The target is a cupin type-2 domain-containing protein from Alphaproteobacteria.

Target sequence: MKAERKREPVKDASHLYEVERRAYHLERPGFRIAELQLSPTQKVPWHSHSNISDTFYVLQGTMRLFLQEPKQEVILQPGESFVAAIGRPHLVTNGGQTSLTFLIMQGVGEYDYVPLV

Starting binder sequence: DLQKDLENFVKLILKSLLAYLESLDSKDASSVKKKLKDAAKKVADSTKDAVKQVKADPGDGDRDVDSKVVKIVRRQLRKFFRKLAEALDEFLKQ

Folding the sequences together gives this model.
Amino acid sequence: MKAERKREPVKDASHLYEVERRAYHLERPGFRIAELQLSPTQKVPWHSHSNISDTFYVLQGTMRLFLQEPKQEVILQPGESFVAAIGRPHLVTNGGQTSLTFLIMQGVGEYDYVPLV
Amino acid sequence: DLQKDLENFVKLILKSLLAYLESLDSKDASSVKKKLKDAAKKVADSTKDAVKQVKADPGDGDRDVDSKVVKIVRRQLRKFFRKLAEALDEFLKQ
Repeated sequence: MKAERKREPVKDASHLYEVERRAYHLERPGFRIAELQLSPTQKVPWHSHSNISDTFYVLQGTMRLFLQEPKQEVILQPGESFVAAIGRPHLVTNGGQTSLTFLIMQGVGEYDYVPLV
Repeated sequence: DLQKDLENFVKLILKSLLAYLESLDSKDASSVKKKLKDAAKKVADSTKDAVKQVKADPGDGDRDVDSKVVKIVRRQLRKFFRKLAEALDEFLKQ
């Protein structure tokens, strides 16, 4: 990923990409837990968060997670977790041929979404 | 091992949340810490028991077991998330 212009942070990224299903299990100041379901071709585009980390937990399917700073690729199977640290650019893709379902804990701090594409 | 992986995920949530509470200059995070650790243990124990039951009476094949386990994990995590919300609400009101 080249150094790009930084896009304006948003508070709600739900309209910036498509998913098969989205549910919120918990939303409180500084802490939220969502469930997302991605088809084999859907993704959460390259982005970062200014104040919070993402903790992923795969329920079904395979996640192929790409990160920068440093460059890293992580494959997560059901039950596996990974933390994308505060400010760390990442791209969430479906690494398999069936739907990917996962939990994402976003916290702890003020949520934003910084698009990088 | 889904049970172990679930325990690890719950620990990651707990670690992150406790670090946040300490960063807020809170004087009394001890009660919230204990409540969250108790909730994490209950989720792990309940998931262990439920998975044990599914493996003891699996029904038709391994795929049915995996589907039942996922549903159990989701239900137990929802209970944990509710306990987290209650603990956070109690702390933030102080």

All the structures and outcomes described here were computed, and none was measured.

## Step 1: Phe9 and Arg74

Here is the call for the binder mutations Phe9 to Asn and Arg74 to Gly: predicted binding was down. In the starting design, Phe9 on helix 1 lay against the target's Thr55, Tyr57 and Leu103, while Arg74 on helix 3 formed a salt bridge with its Glu35, despite the like charge of target Arg21 nearby. The variant could not be placed reliably and was dropped. Losing either the aromatic ring or the charge pair could have been responsible.

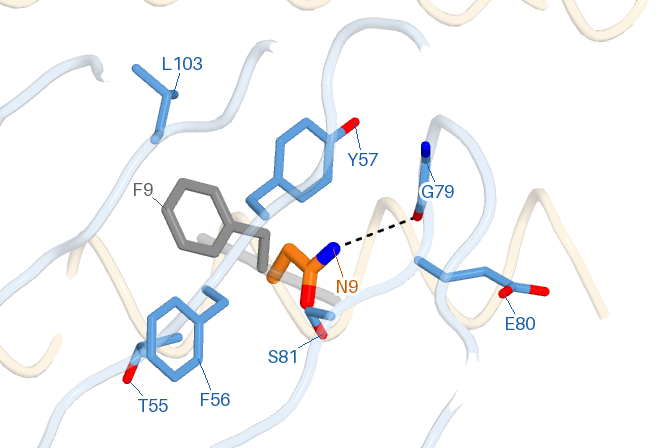
Phe9 to Asn near target Thr55, Tyr57 and Leu103, with the old side chain gray, the new one orange and the target's residues blue. Only one of the repeated predictions is pictured each time, with dashes for its possible hydrogen bonds; the discussion ignores those that don't recur across predictions.

## Step 2: Asp5 and Ser16

For Asp5 to Glu and Ser16 to Lys, both on helix 1, the model expected binding to hold. Ser16 had only grazed the target, whereas lysine hydrogen-bonded to target Ser53 and leaned on Met105. Glu5 still touched target Gly79 but sat near the negative Glu80, and the binder's Leu12 lost contact with target Thr55. Gains and losses may have cancelled, and the starting design stayed.

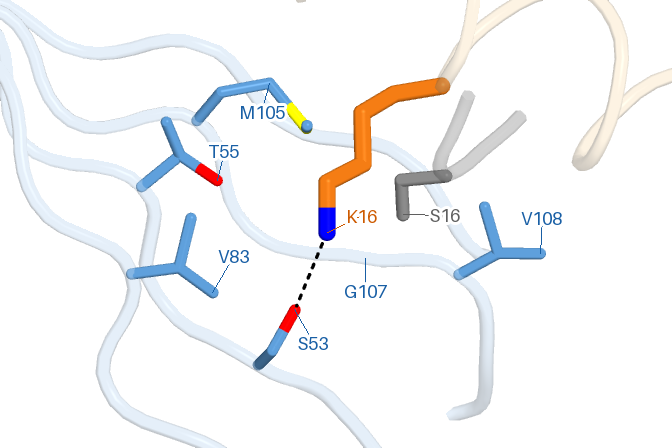
Ser16 to Lys beside target Ser53 and Met105.

## Step 3: Leu84 and Asp89

After Leu84 to Tyr and Asp89 to Thr on helix 3, the predicted affinity was lower. Leu84 had rested on the target's Phe31, and Asp89 had paired with its Arg28. Tyrosine is bulkier than leucine, and threonine cannot form a salt bridge, so either might have hurt. No trustworthy pose emerged, and neither mutation was kept.

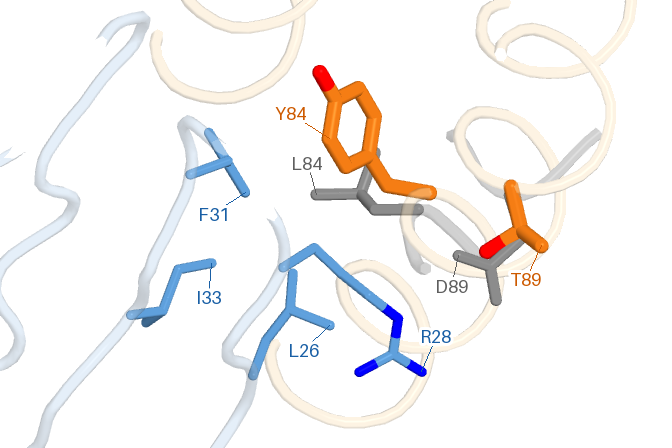
Leu84 to Tyr and Asp89 to Thr, laid onto the earlier design's pose near target Phe31 and Arg28.

## Step 4: Leu77 and Leu84

The call for Leu77 to Phe with Leu84 to Tyr, both on helix 3, was weaker predicted binding. Leu77 had only skimmed target Tyr57 and Leu103, and the variant had no dependable pose, so it was discarded. Tyr84 was common to this step and the previous one, which suggests a poor fit beside target Phe31, though it was never tested alone.

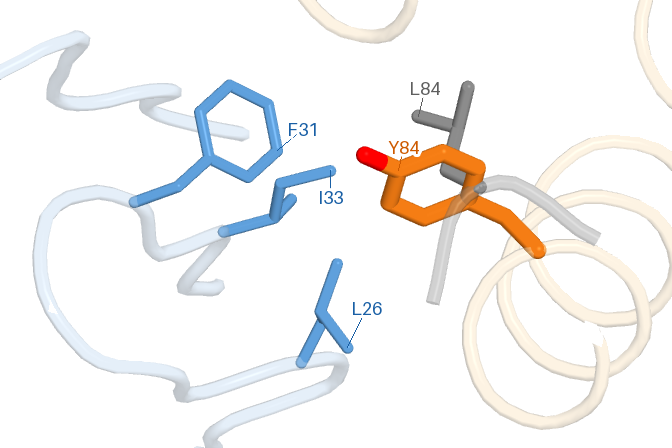
Leu84 to Tyr near target Leu26, Phe31 and Ile33.

## Step 5: Asp66 and Ala85

For Asp66 to Arg and Ala85 to Lys on helix 3, the model expected binding to rise sharply. Asp66 had made no lasting contact, but arginine reached the target's Pro78 loop, resting on the proline and hydrogen-bonding to its backbone. Lys85 lay against target Leu26, which alanine had hardly reached. Both new side chains have long hydrocarbon stems that can cover nonpolar surface.

Helix 1 gained too: Ser16 settled against target Phe31 and Met105, and Tyr20 hydrogen-bonded to the backbone of target Pro29. The credit cannot be split between the mutations, and both went into the best design so far.

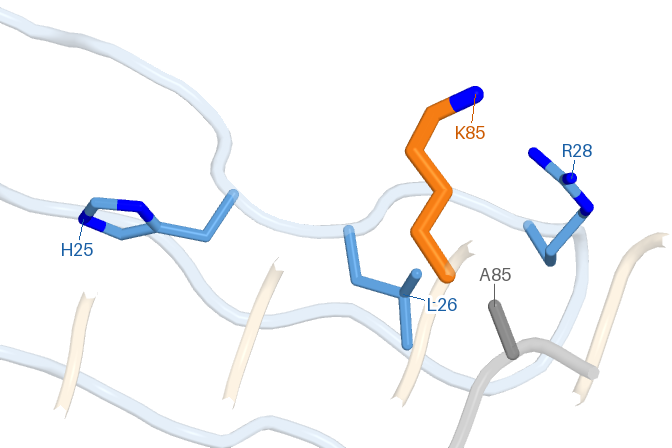
Ala85 to Lys beside target His25, Leu26 and Arg28.

## Step 6: Val70 and Leu92

After Val70 to Ser and Leu92 to Met on helix 3, the computed affinity was about that of the best design so far. Serine gave up valine's contacts with target Leu59 and Pro78, while methionine lay along target Arg28, which leucine had only brushed. The binder also lost Val73's contact with target Tyr57 and Arg74's salt bridge. Methionine may have offset these losses, but the pair was not kept.

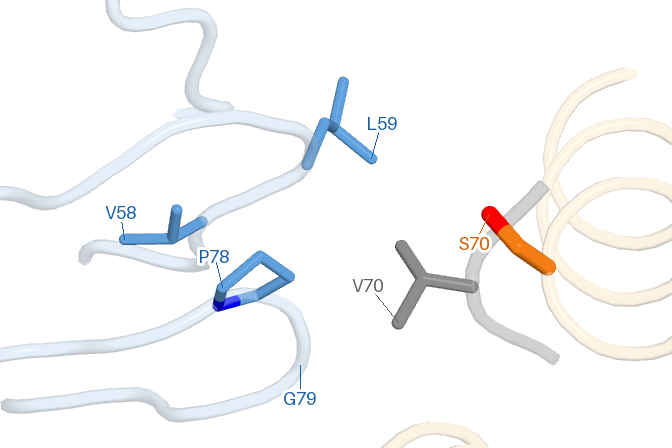
Val70 to Ser near target Leu59 and Pro78.

## Step 7: Val70 and Leu88

Here is the call for Val70 to Leu and Leu88 to Val on helix 3: predicted binding was up. Leu70 kept the contact with target Pro78 but not Leu59, and Val88 kept target Leu26 but not Arg28. Meanwhile, the binder's Arg74 gained a hydrogen bond to target Gln60. The mutated residues' own contacts do not explain the gain, though redistributing their bulk may have seated the helix better. This became the best design so far.

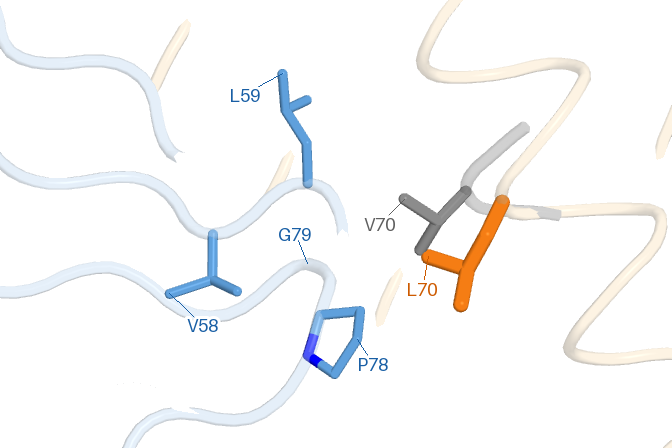
Val70 to Leu near target Leu59 and Pro78.

## Step 8: Asp5 and Tyr20

For Asp5 to Asn and Tyr20 to Phe on helix 1, the model expected binding to stay level. Asn5 hydrogen-bonded to the backbone of target Gly79, which aspartate had only grazed. Phe20 kept tyrosine's contacts with target Arg28, Pro29, Gly30, Phe31 and Val108, but had no hydroxyl to bond to Pro29. The ring therefore seemed to matter more than the hydroxyl. Neither mutation was carried forward.

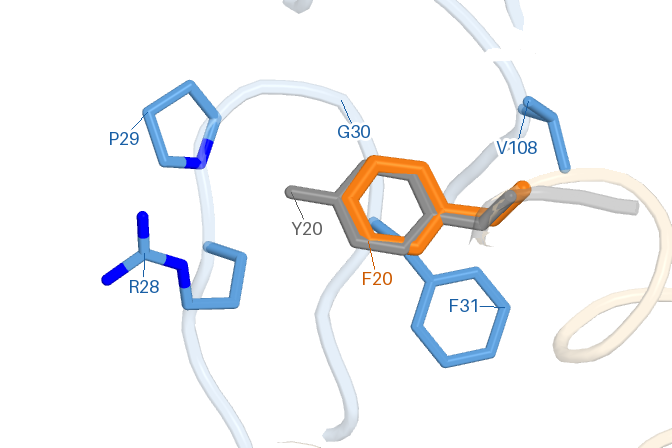
Tyr20 to Phe among target Arg28, Pro29, Gly30, Phe31 and Val108.

## Step 9: Asp1 and Val73

After Asp1 to Ser and Val73 to His, the predicted affinity was essentially unchanged. Position 1, at the binder's tip, made no steady contact with either side chain. On helix 3, histidine only skimmed target Tyr57, where valine had sat snugly, so that contact appeared to contribute little. The variant was set aside.

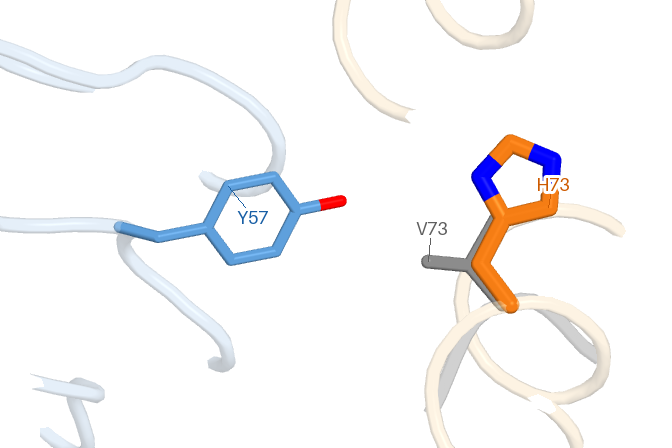
Val73 to His beside target Tyr57.

## Step 10: Asp5 and Ser16

The call for Asp5 to Asn with Ser16 to Thr on helix 1 was flat predicted binding. Asn5 again bonded to the backbone of target Gly79, and Thr16 touched target Phe31 and Met105 just as serine had. The extra methyl group seemed to fit without adding much, and the best design so far stood.

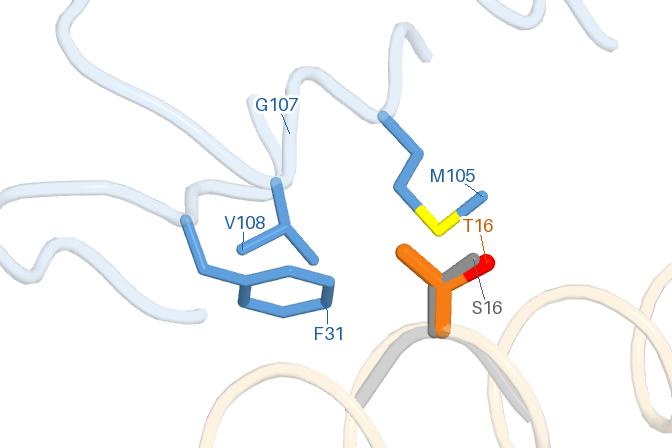
Ser16 to Thr beside target Phe31 and Met105.

## Step 11: Leu6 and Val73

For Leu6 to Lys on helix 1 and Val73 to Ile on helix 3, the model expected binding to hold. Lys6, like the leucine before it, only brushed target Tyr57. Ile73 met that ring more loosely than valine had, and the binder's Leu12 lost target Met105. Both mutated positions looked tolerant, but the changes were not adopted.

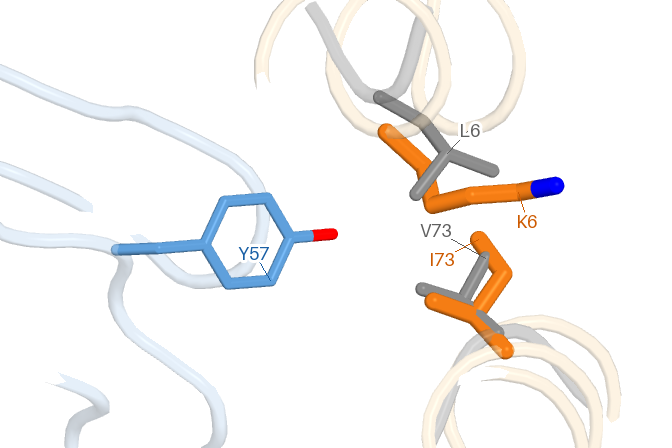
Val73 to Ile and Leu6 to Lys near target Tyr57.

## Step 12: Leu17 and Tyr20

After Leu17 to Ala and Tyr20 to Leu on helix 1, the predicted affinity was much lower. Alanine hardly reached target Phe31, which Leu17 had covered. Leu20 kept target Phe31 and Val108 but lost the stretch from Arg28 to Gly30, hydrogen bond included. Contacts gained elsewhere, such as the binder's Asp89 pairing again with target Arg28, did not compensate. Less coverage around Phe31 and the neighboring loop probably explains the fall, and the variant was dropped.

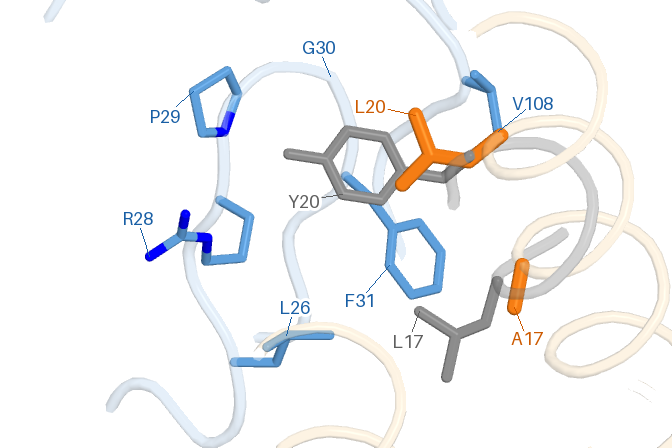
Tyr20 to Leu and Leu17 to Ala near target Arg28, Pro29, Gly30 and Phe31.

## Step 13: Ser16 and Leu17

Here is the call for Ser16 to Ile and Leu17 to Ile on helix 1: predicted binding was far down. Both still touched target Phe31, and position 16 kept Met105, so their own contacts do not explain it. Elsewhere, the binder's Leu12 lost target Thr55 and its Tyr20 came away from target Pro29, although Asp89 regained its salt bridge. Adjacent isoleucines, which branch close to the backbone, may have nudged the helix out of place. Neither was kept.

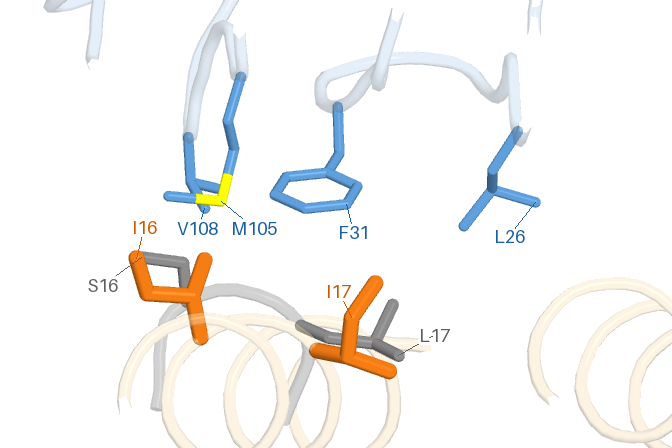
Ser16 to Ile and Leu17 to Ile beside target Phe31 and Met105.

## Step 14: Ile13 and Arg66

For Ile13 to Phe on helix 1 and Arg66 to Phe on helix 3, the model expected binding to fall steeply. Ile13 had rested on target Met105, where a ring might be too large, and phenylalanine cannot make Arg66's hydrogen bond to the backbone of target Pro78. With no reliable pose, the cause stayed uncertain, and the variant was discarded.

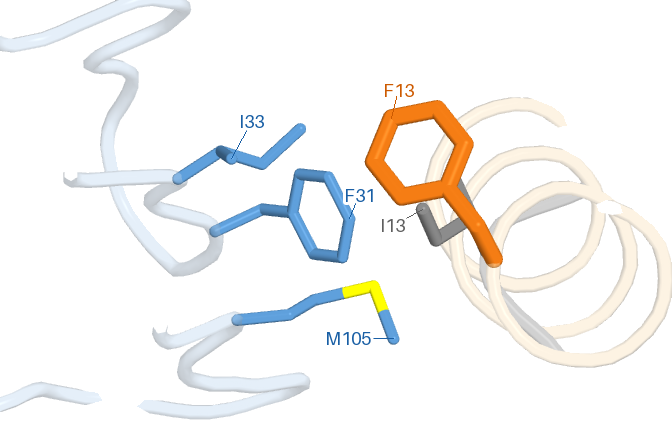
Ile13 to Phe near target Phe31, Ile33 and Met105.

## Step 15: Leu17 and Leu77

After Leu17 to Gln on helix 1 and Leu77 to Phe on helix 3, the computed affinity was far lower. The binder shifted: position 17 left target Phe31 and only grazed Leu59, while position 77 moved from target Tyr57 to Met105. Arg74's hydrogen bond to target Gln60 was among the other losses. A polar group facing Phe31, or extra bulk at 77, could have unsettled the original pose. The pair was not kept.

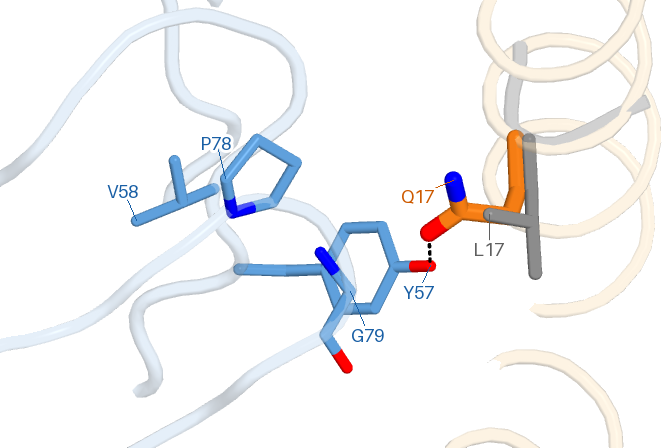
Leu17 to Gln, with the old binder laid onto the new pose, near target Tyr57, Val58, Pro78 and Gly79.

## Step 16: Leu12 and Tyr20

The call for Leu12 to Lys with Tyr20 to Phe on helix 1 was much weaker predicted binding. Lys12 kept leucine's contacts with target Thr55 and Met105 and added Val83, while Phe20 again lost only the hydrogen bond. Since Phe20 was tolerated in step 8, albeit alongside Asn5, lysine is the likelier cause: burying a charge against largely nonpolar surface is costly. This variant was dropped too.

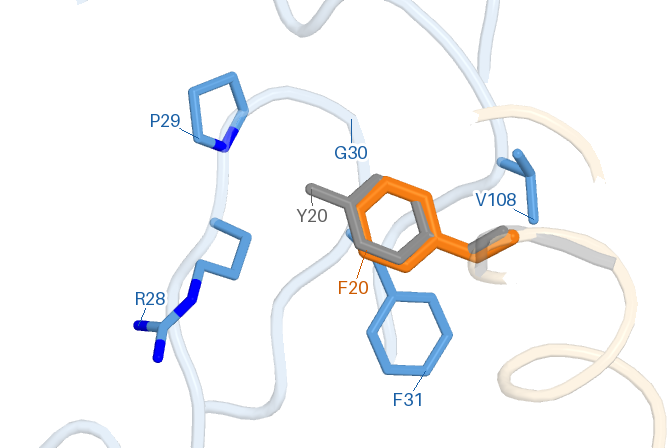
Tyr20 to Phe beside target Pro29, Phe31 and Val108.

## What this target wants

The best design overall came from step 7. It carried Asp66 to Arg, Val70 to Leu, Ala85 to Lys and Leu88 to Val, and was predicted to bind far better than the start, with a confidently modelled interface.

Final binder sequence: DLQKDLENFVKLILKSLLAYLESLDSKDASSVKKKLKDAAKKVADSTKDAVKQVKADPGDGDRDVRSKVLKIVRRQLRKFFRKLKEAVDEFLKQ

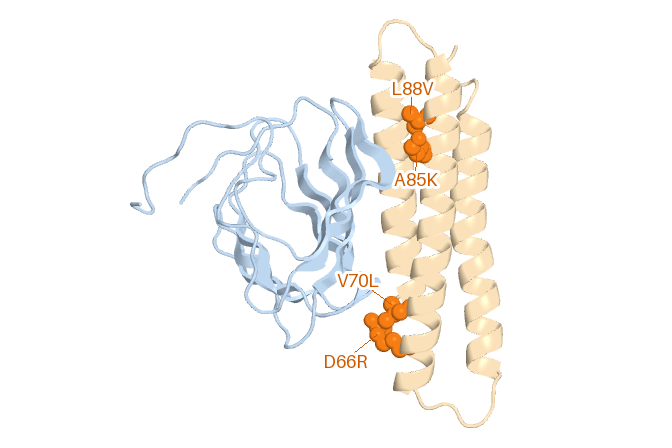
The final complex, with the target pale blue, the binder pale orange and the side chains that differ from the start as orange spheres.

On binder helix 1, the predictions favor nonpolar side chains over the target's strands: Phe9 against Thr55, Tyr57 and Leu103, Leu12 and Ile13 against Met105, and Leu17 against Phe31. Serine or threonine suits binder position 16, and an aromatic ring at 20 covers the target's Pro29 loop.

On helix 3, they favor long, positive side chains at 66 and 85, reaching target Pro78 and Leu26, together with the pairing of Leu70 and Val88. Between them, the binder's Arg74 bonds to target Glu35 and Gln60, Leu77 meets target Tyr57, and Phe81, never varied, covers target His25, Ile33 and Leu103. Binder positions 1, 5, 6 and 73 look forgiving.

The predictions argue against a charge at 12, replacing Leu17, removing the ring at 9 or 20, and adding rings at 13, 77 or 84, though each warning rests on paired mutations.